# Mutating a minibinder against ribosomal RNA small subunit methyltransferase A

The starting design is a 78-residue minibinder that rests a loop and its first two helices against the target, bacterial ribosomal RNA small subunit methyltransferase A.

Target sequence: MSKNTNIEIKAKKKFGQNFLNNQKIIDQIVEIISPEGKNIIEIGPGMGAITKKIVQKSKKLVAYEIDNDMVEYLTKNNILNNQQIIHQDFLESDLSIYNDYQIVGNIPYYITSEILFKIIDFRQNFNKVTLMVQNEVADRIVAKINTPEYSKLSLTLQYVATVNKVLFVDKKHFEPSPKVDSAIVTIEFNKEAKNFENLKDFFKLCFLSRRKKLTWSLKTKYSNEKITKAYNTLKLSDLTRIQQLDLEKVIRLYEELEK

Starting design: DDDAVDDPDKLSPRQREAGKRLLKAVFELNALGGDDDLVLEGNALLLELGAAEVPDRKAIRIAIEAAAAEMERRIAAR

In silico complex, binder last:
Amino acid sequence: MSKNTNIEIKAKKKFGQNFLNNQKIIDQIVEIISPEGKNIIEIGPGMGAITKKIVQKSKKLVAYEIDNDMVEYLTKNNILNNQQIIHQDFLESDLSIYNDYQIVGNIPYYITSEILFKIIDFRQNFNKVTLMVQNEVADRIVAKINTPEYSKLSLTLQYVATVNKVLFVDKKHFEPSPKVDSAIVTIEFNKEAKNFENLKDFFKLCFLSRRKKLTWSLKTKYSNEKITKAYNTLKLSDLTRIQQLDLEKVIRLYEELEK
Amino acid sequence: DDDAVDDPDKLSPRQREAGKRLLKAVFELNALGGDDDLVLEGNALLLELGAAEVPDRKAIRIAIEAAAAEMERRIAAR
Repeated sequence: MSKNTNIEIKAKKKFGQNFLNNQKIIDQIVEIISPEGKNIIEIGPGMGAITKKIVQKSKKLVAYEIDNDMVEYLTKNNILNNQQIIHQDFLESDLSIYNDYQIVGNIPYYITSEILFKIIDFRQNFNKVTLMVQNEVADRIVAKINTPEYSKLSLTLQYVATVNKVLFVDKKHFEPSPKVDSAIVTIEFNKEAKNFENLKDFFKLCFLSRRKKLTWSLKTKYSNEKITKAYNTLKLSDLTRIQQLDLEKVIRLYEELEK
Repeated sequence: DDDAVDDPDKLSPRQREAGKRLLKAVFELNALGGDDDLVLEGNALLLELGAAEVPDRKAIRIAIEAAAAEMERRIAAR
């Protein structure tokens, strides 16, 4: 056994992290990323399972890592150099300095919405986002109408991007095995989408209370006359709830209300 | 107010710290084994925090802090 093998085993135990250790899955993720000749931001490289594969193929790689122990591990093992790794919370980063980057990462599920809305605010700087998330978060990202997963996040992302759940990652492929499965999602921005800030605010309005009639939410901003006229034009029932409306209908509703 | 936010798409500082604390405890307790129901509860709370609308986040944060404290107690006892 080499010294490097023993050091790696001790590092895995010391860091107490769930590490993807299936090479076939790693290779599939790298293929989905398609790193050759690309500029890449990596969020949370961890012990660098994906990082190792993409750093040598990419044109540029910048990694954000909040955990100092991971920063030290990645640099001491020559996975990343000091110019490639930024010891900083990604949520505090200045994304305006990047141009024509893909974002890749493994996102803690409690801050996924916050990270995604940050990325959306800078979507003109990025072509593609490839994320590993908890499977239930992936289902929310790609959700269709009339499902429990359909949400403000679903609507907002699908307005500005084509989203796909492209790979299911069984929890057994991690060591130690977590209790939940993961998935890989891709988000490919439509940089031609206009009026985003107004529609973002409208989506937020529509989801104020998903369990109540949509008119309850709309009345906080629009007169009953405007709501009735828009509903008649779109042939909506006064019992309509937001989860029943696809993106096209929500946009048309906005346009009718803003006349 | 520890749960107040200016931007409804963001977590408050206390909510983010609570999530970070619970995520760490979930990792550590899961690695020790033997507490699967509590680990699953912790994962569910983290998912709820990430999906919750602003009015619901306070109750979820309180539950997260309680779960993290219990997990930390069990980790320390091992």

The binder's loop meets target Glu114, Phe117 and several lysines, while both helices reach target Tyr110 and Lys179. Every mutation below is in the binder. All structures and outcomes are computed, not measured in an assay.

## Lys10Tyr + Phe27Asp + Leu46Val

Should we expect these mutations to change binding? Yes, the prediction is much worse. Originally, binder Lys10 lies against target Glu114, Phe27 against Asn18, and Leu46 against Tyr109 and Tyr110. The mutant cannot be placed reliably, perhaps because it gives up hydrophobic surface on both helices.

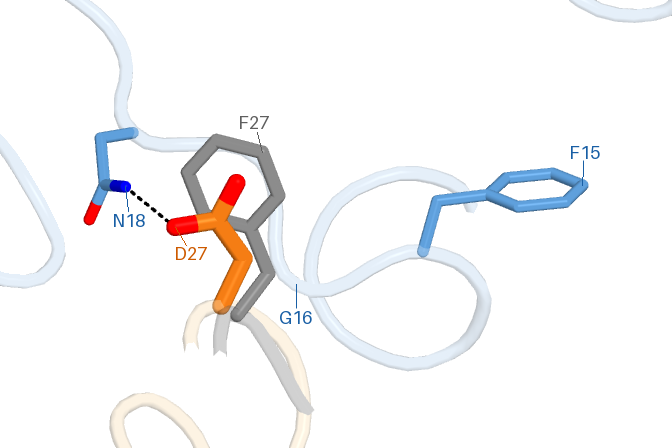
Phe27Asp, with the old side chain gray, the new one orange, and target Phe15, Gly16 and Asn18 blue. These views use one predicted model apiece and draw its polar contacts as dashes; the text follows the consensus of the predictions, so the two can differ.

## Asn43Val + Ala51Asp

What is this pair likely to do to binding? It is predicted to diminish it sharply. Binder Asn43 hydrogen-bonds to target Tyr109 and touches Val180, while binder Ala51 grazes target Arg140. No dependable arrangement emerges. Valine may suit this partly polar, helical site poorly, though either mutation could be responsible.

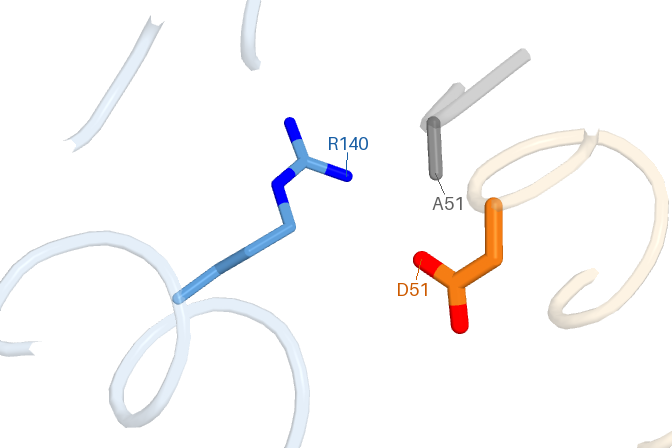
Ala51Asp beside target Arg140, overlaid on the working design's pose.

## Gly19Asn + Val39Leu + Asn43Asp

Would these mutations be worth keeping? No, predicted binding declines steeply. Binder Gly19 skims target Tyr110, Val39 leans on target Lys179, and Asn43 meets target Tyr109 and Val180. Larger residues at 19 and 39 might crowd the interface, but the mutant's placement is too uncertain to tell.

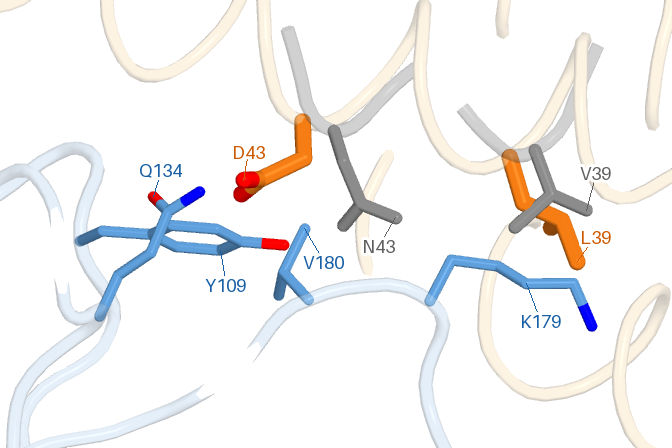
Asn43Asp and Val39Leu overlaid on the earlier pose, with target Tyr109, Gln134, Lys179 and Val180.

## Lys20Glu + Phe27Lys + Asn30Ser

Is this mutant worth synthesizing for tighter binding? No, it is expected to bind far worse. Binder Lys20 brushes target Tyr110, Phe27 covers target Asn18, and Asn30 hydrogen-bonds to the target's Lys179 and Ser177 backbone. No convincing complex forms, possibly because serine is too short to bridge those two partners.

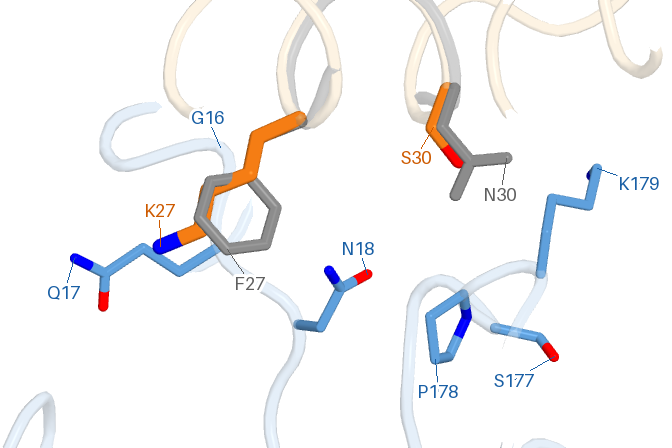
Phe27Lys and Asn30Ser overlaid on the earlier pose, near target Asn18, Ser177 and Lys179.

## Lys20Leu + Asp36Tyr + Leu46Arg

Should this combination leave binding intact? No, modelled binding falls heavily. The mutations remove binder Asp36, which forms a salt bridge with target Lys179, and alter two residues beside target Tyr110. The mutant has no trustworthy pose. Losing the charge pair and putting arginine into a hydrophobic contact are both plausible costs.

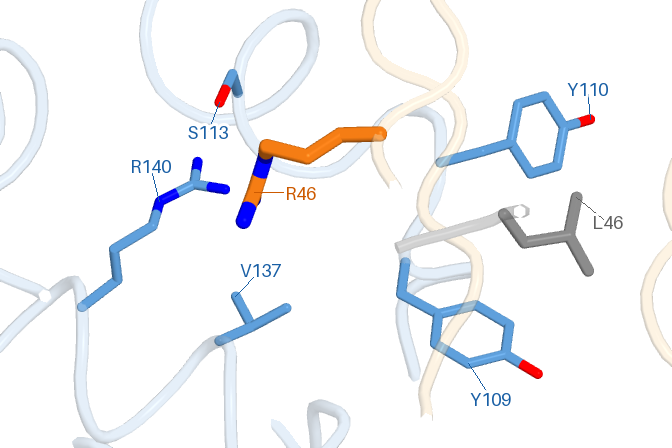
Leu46Arg overlaid on the earlier pose, among target Tyr109, Tyr110, Ser113, Val137 and Arg140.

## Lys20Ile + Leu40Ala

How is binding likely to respond to this pair? It is predicted to weaken greatly. Binder Lys20 only skirts target Tyr110, whereas Leu40 rests on target Lys179. Alanine may cover too little of that lysine's hydrocarbon stem, although there is no reliable mutant complex to confirm this.

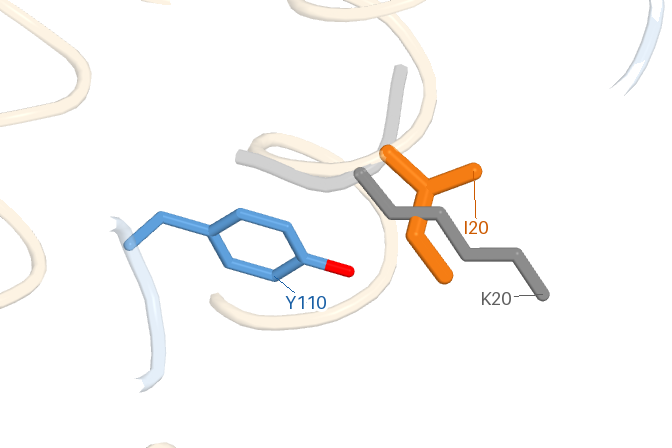
Lys20Ile beside target Tyr110.

## Asp9Asn + Phe27Asn + Pro55Glu

If adopted, would these mutations earn their place? Yes, predicted binding improves, and this becomes the working design. Binder Asn9 stays against target Phe117, trading salt bridges with Lys152 and Lys200 for a hydrogen bond to Lys152. Where phenylalanine simply touched target Asn18, binder Asn27 hydrogen-bonds to it and to the Gly16 backbone. An amide, able to donate and accept hydrogen bonds, seems well matched to this polar loop, though its contribution is not isolated.

Binder Glu55 now just reaches target Leu208 and Ser209. Elsewhere, binder Arg16 gains contact with target Leu91, and the binder's Leu47 backbone bonds to target Arg140.

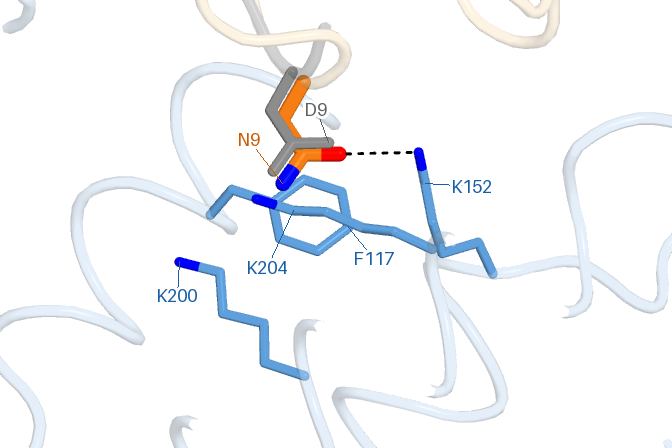
Asp9Asn with target Phe117, Lys152, Lys200 and Lys204.

## Leu32Asp + Asn43Leu

Is this mutant worth making for a tighter grip? No, its computed binding is far poorer. Binder Leu32 has no lasting target contact, and leucine at 43 cannot make asparagine's hydrogen bond to target Tyr109. As with valine, the pose becomes uncertain, suggesting that position 43 prefers a polar residue.

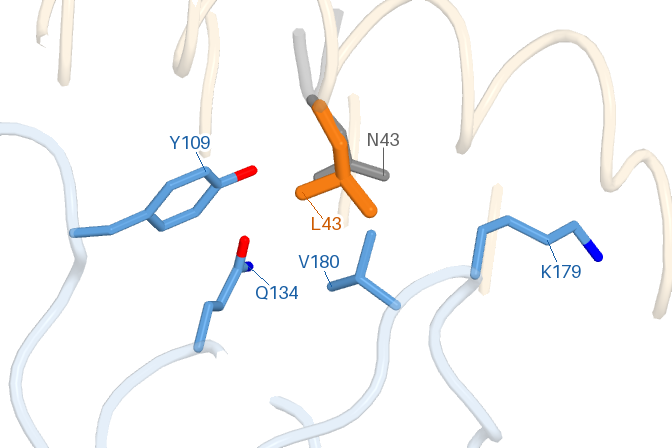
Asn43Leu overlaid on the earlier pose, with target Tyr109, Gln134, Lys179 and Val180.

## Asp7Ser + Arg16Asn + Leu32Glu

Should we expect these mutations to alter binding? Yes, the prediction worsens greatly. Binder Asp7 and Leu32 make little or no contact, but Arg16 lies against target Leu91 and pairs with Glu114. Short, neutral asparagine probably does neither job, which may explain why the mutant finds no clear placement.

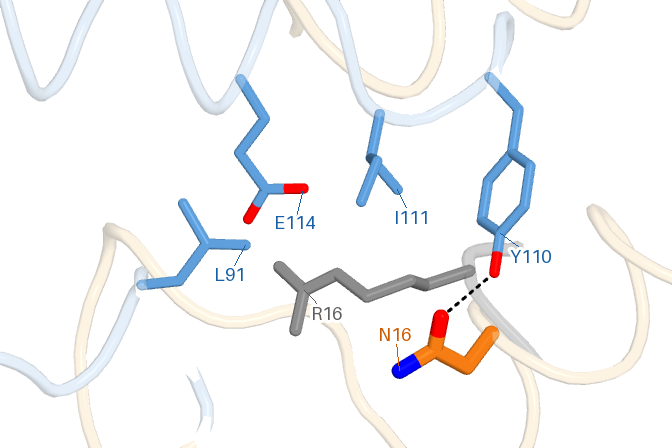
Arg16Asn with target Leu91, Tyr110, Ile111 and Glu114.

## Leu11Arg + Arg16His + Asn30Ser

What are these mutations likely to do? They are predicted to reduce binding severely. Binder Leu11 lightly touches target Tyr110, Ile111 and Glu114, while binder Arg16 and Asn30 supply a salt bridge and hydrogen bonds. The complex again becomes uncertain, consistent with those polar contacts mattering.

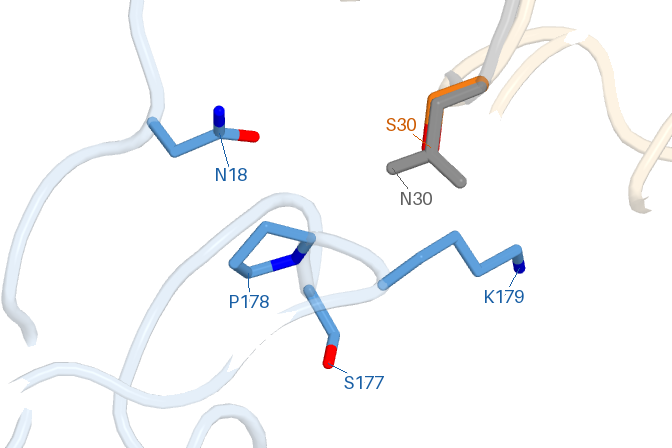
Asn30Ser overlaid on the earlier pose, with target Asn18, Ser177, Pro178 and Lys179.

## Asn9Asp + Lys10Tyr + Asp36Thr

Would this set be worth keeping? No, modelled binding drops a long way. Binder Asp9 regains its salt bridge with target Lys152, and Tyr10 touches target Glu114 as lysine did, but Thr36 loses target Lys179.

The binder shifts. Despite new salt bridges elsewhere, its Leu23 leaves target Tyr110, and its Asn27 and Asn30 lose hydrogen bonds to target Asn18 and Ser177. Binder Asp36 may therefore help hold the helices in position.

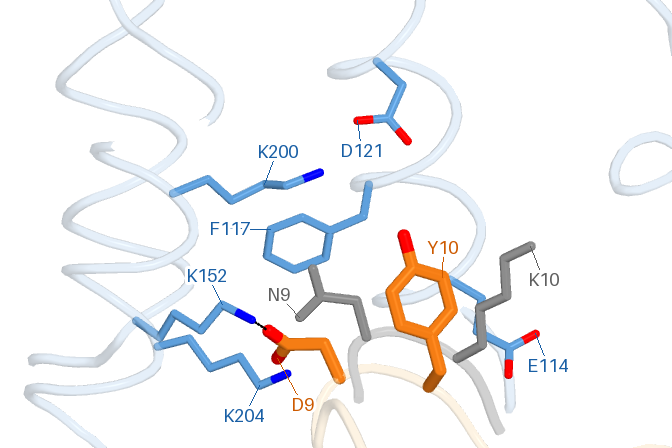
Asn9Asp and Lys10Tyr near target Glu114, Phe117 and Lys152.

## Lys20Ala + Leu40Arg + Val54Met

Is this mutant worth synthesizing for tighter binding? Yes, it is predicted to bind better and becomes the working design. Binder Ala20 makes a backbone hydrogen bond to target Tyr110, which lysine only brushed, so a small residue may allow a closer approach. Binder Arg40 keeps leucine's contact with target Lys179, plausibly through its long stem, and binder Ala51 settles against target Arg140. Binder Met54, like valine, has no persistent contact to explain any effect.

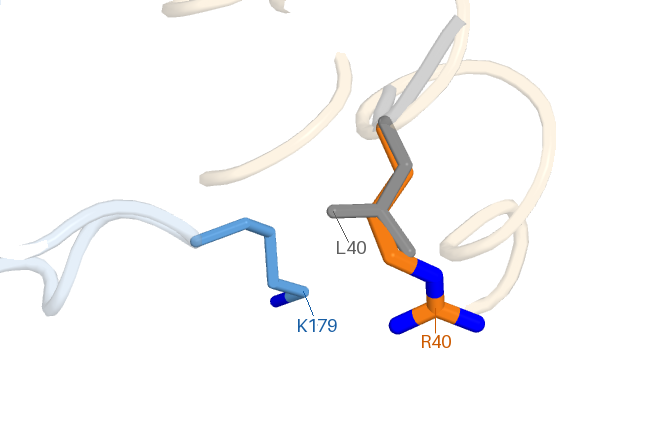
Leu40Arg beside target Lys179.

## Asn9Asp + Leu11Tyr + Asn30Ile

Should these mutations leave binding intact or change it? They change it, much for the worse in the prediction. Binder Asp9 again pairs with target Lys152, and Tyr11 keeps a backbone bond to target Glu114 while adding packing. Binder Ile30, however, swaps its hydrogen bonds for contact with target Pro176 and Pro178. Binder Asn27 loses its bond to target Asn18, and binder Asp36 and Arg40 stop packing against target Lys179. Hydrophobic contact seems a poor substitute for this polar network.

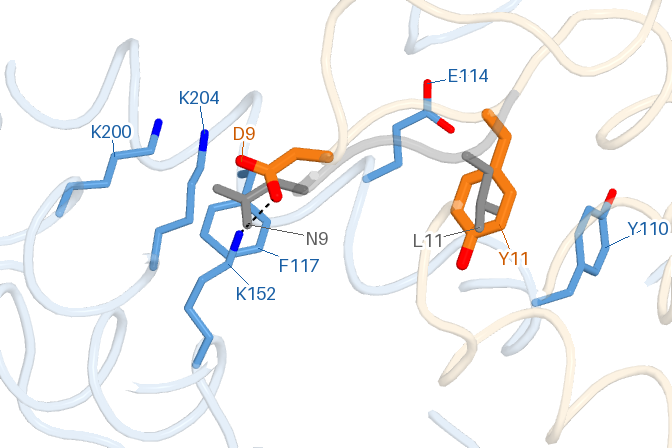
Asn9Asp and Leu11Tyr near target Tyr110, Glu114, Phe117 and Lys152.

## Asn43Asp + Ala63Lys

What is this pair likely to do to binding? It is expected to enhance it, and both mutations join the working design. Binder Asp43 stays against target Val180 but loses the hydrogen bond to Tyr109, while binder position 63 makes no stable contact before or after. These contacts do not explain the gain. Asn43Asp also appeared with Gly19Asn + Val39Leu, so that setback probably reflects its companions or the earlier background.

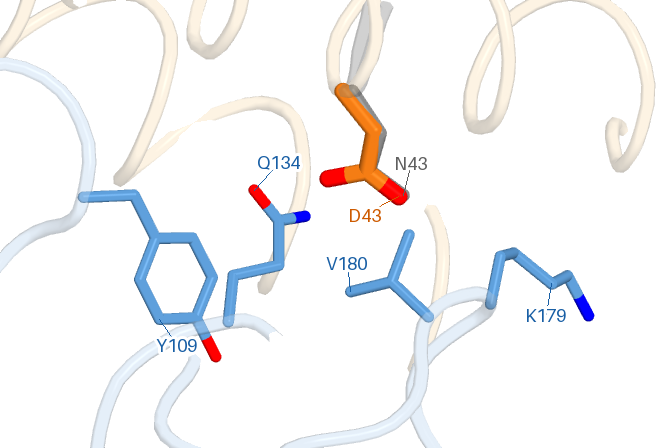
Asn43Asp with target Tyr109, Gln134, Lys179 and Val180.

## Leu11Asn + Ala20Trp + Asp43Glu

Would these mutations be worth adopting? No, predicted binding declines sharply. Binder Asn11 adds hydrogen bonds to target Tyr110 and Glu114, and Glu43 reaches target Tyr109 and Lys179 as well as Val180. Yet binder Trp20 gives up the backbone bond to target Tyr110 and meets Asp67 instead. Binder Gly50 and Ala51 lose target Arg140, and binder Asp7 loses a salt bridge to target Lys204. Added bulk may make local contacts at the expense of the overall fit.

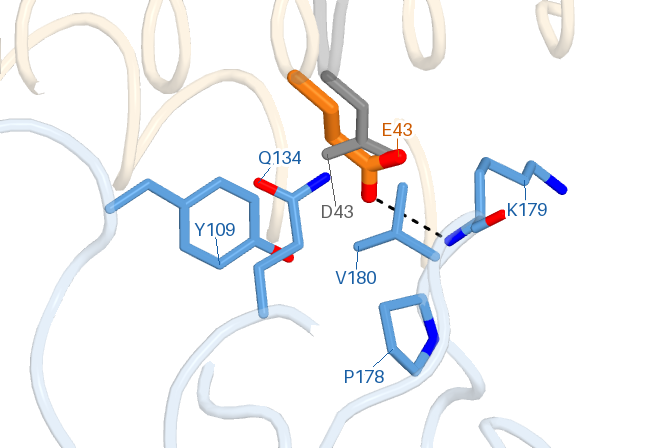
Asp43Glu with target Tyr109, Gln134, Pro178, Lys179 and Val180.

## What this target wants from a binder

The best design carries Asp9Asn + Lys20Ala + Phe27Asn + Leu40Arg + Asn43Asp + Val54Met + Pro55Glu + Ala63Lys. It is predicted to bind far better than the start, with a confidently modelled interface.

Its sequence: DDDAVDDPNKLSPRQREAGARLLKAVNELNALGGDDDLVREGDALLLELGAAEMEDRKAIRIKIEAAAAEMERRIAAR

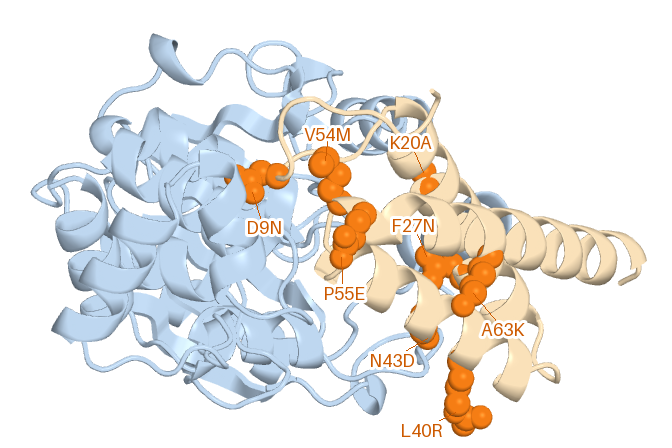
The whole complex, with the target pale blue, the binder pale orange and the mutated side chains as orange spheres.

Because mutations always came in groups, preferences at single positions are inferences. Around target Lys179, the predictions favor binder Asn30 for hydrogen bonds, Asp36 for a salt bridge, a long side chain at 40 and a short polar one at 43. Around target Tyr110, they favor a small binder residue at 20 and retaining the leucines at 23, 46 and 49.

Elsewhere, they favor binder Arg16 against target Leu91 and Glu114, and amides at binder positions 9 and 27, facing target Lys152 and Asn18. The best design also pairs its Glu55 and Asp56 with target Arg211.

The predictions argue against bulk at binder position 20, hydrophobic residues at 30 or 43, and giving up Arg16 or Asp36, even when new contacts appear in exchange.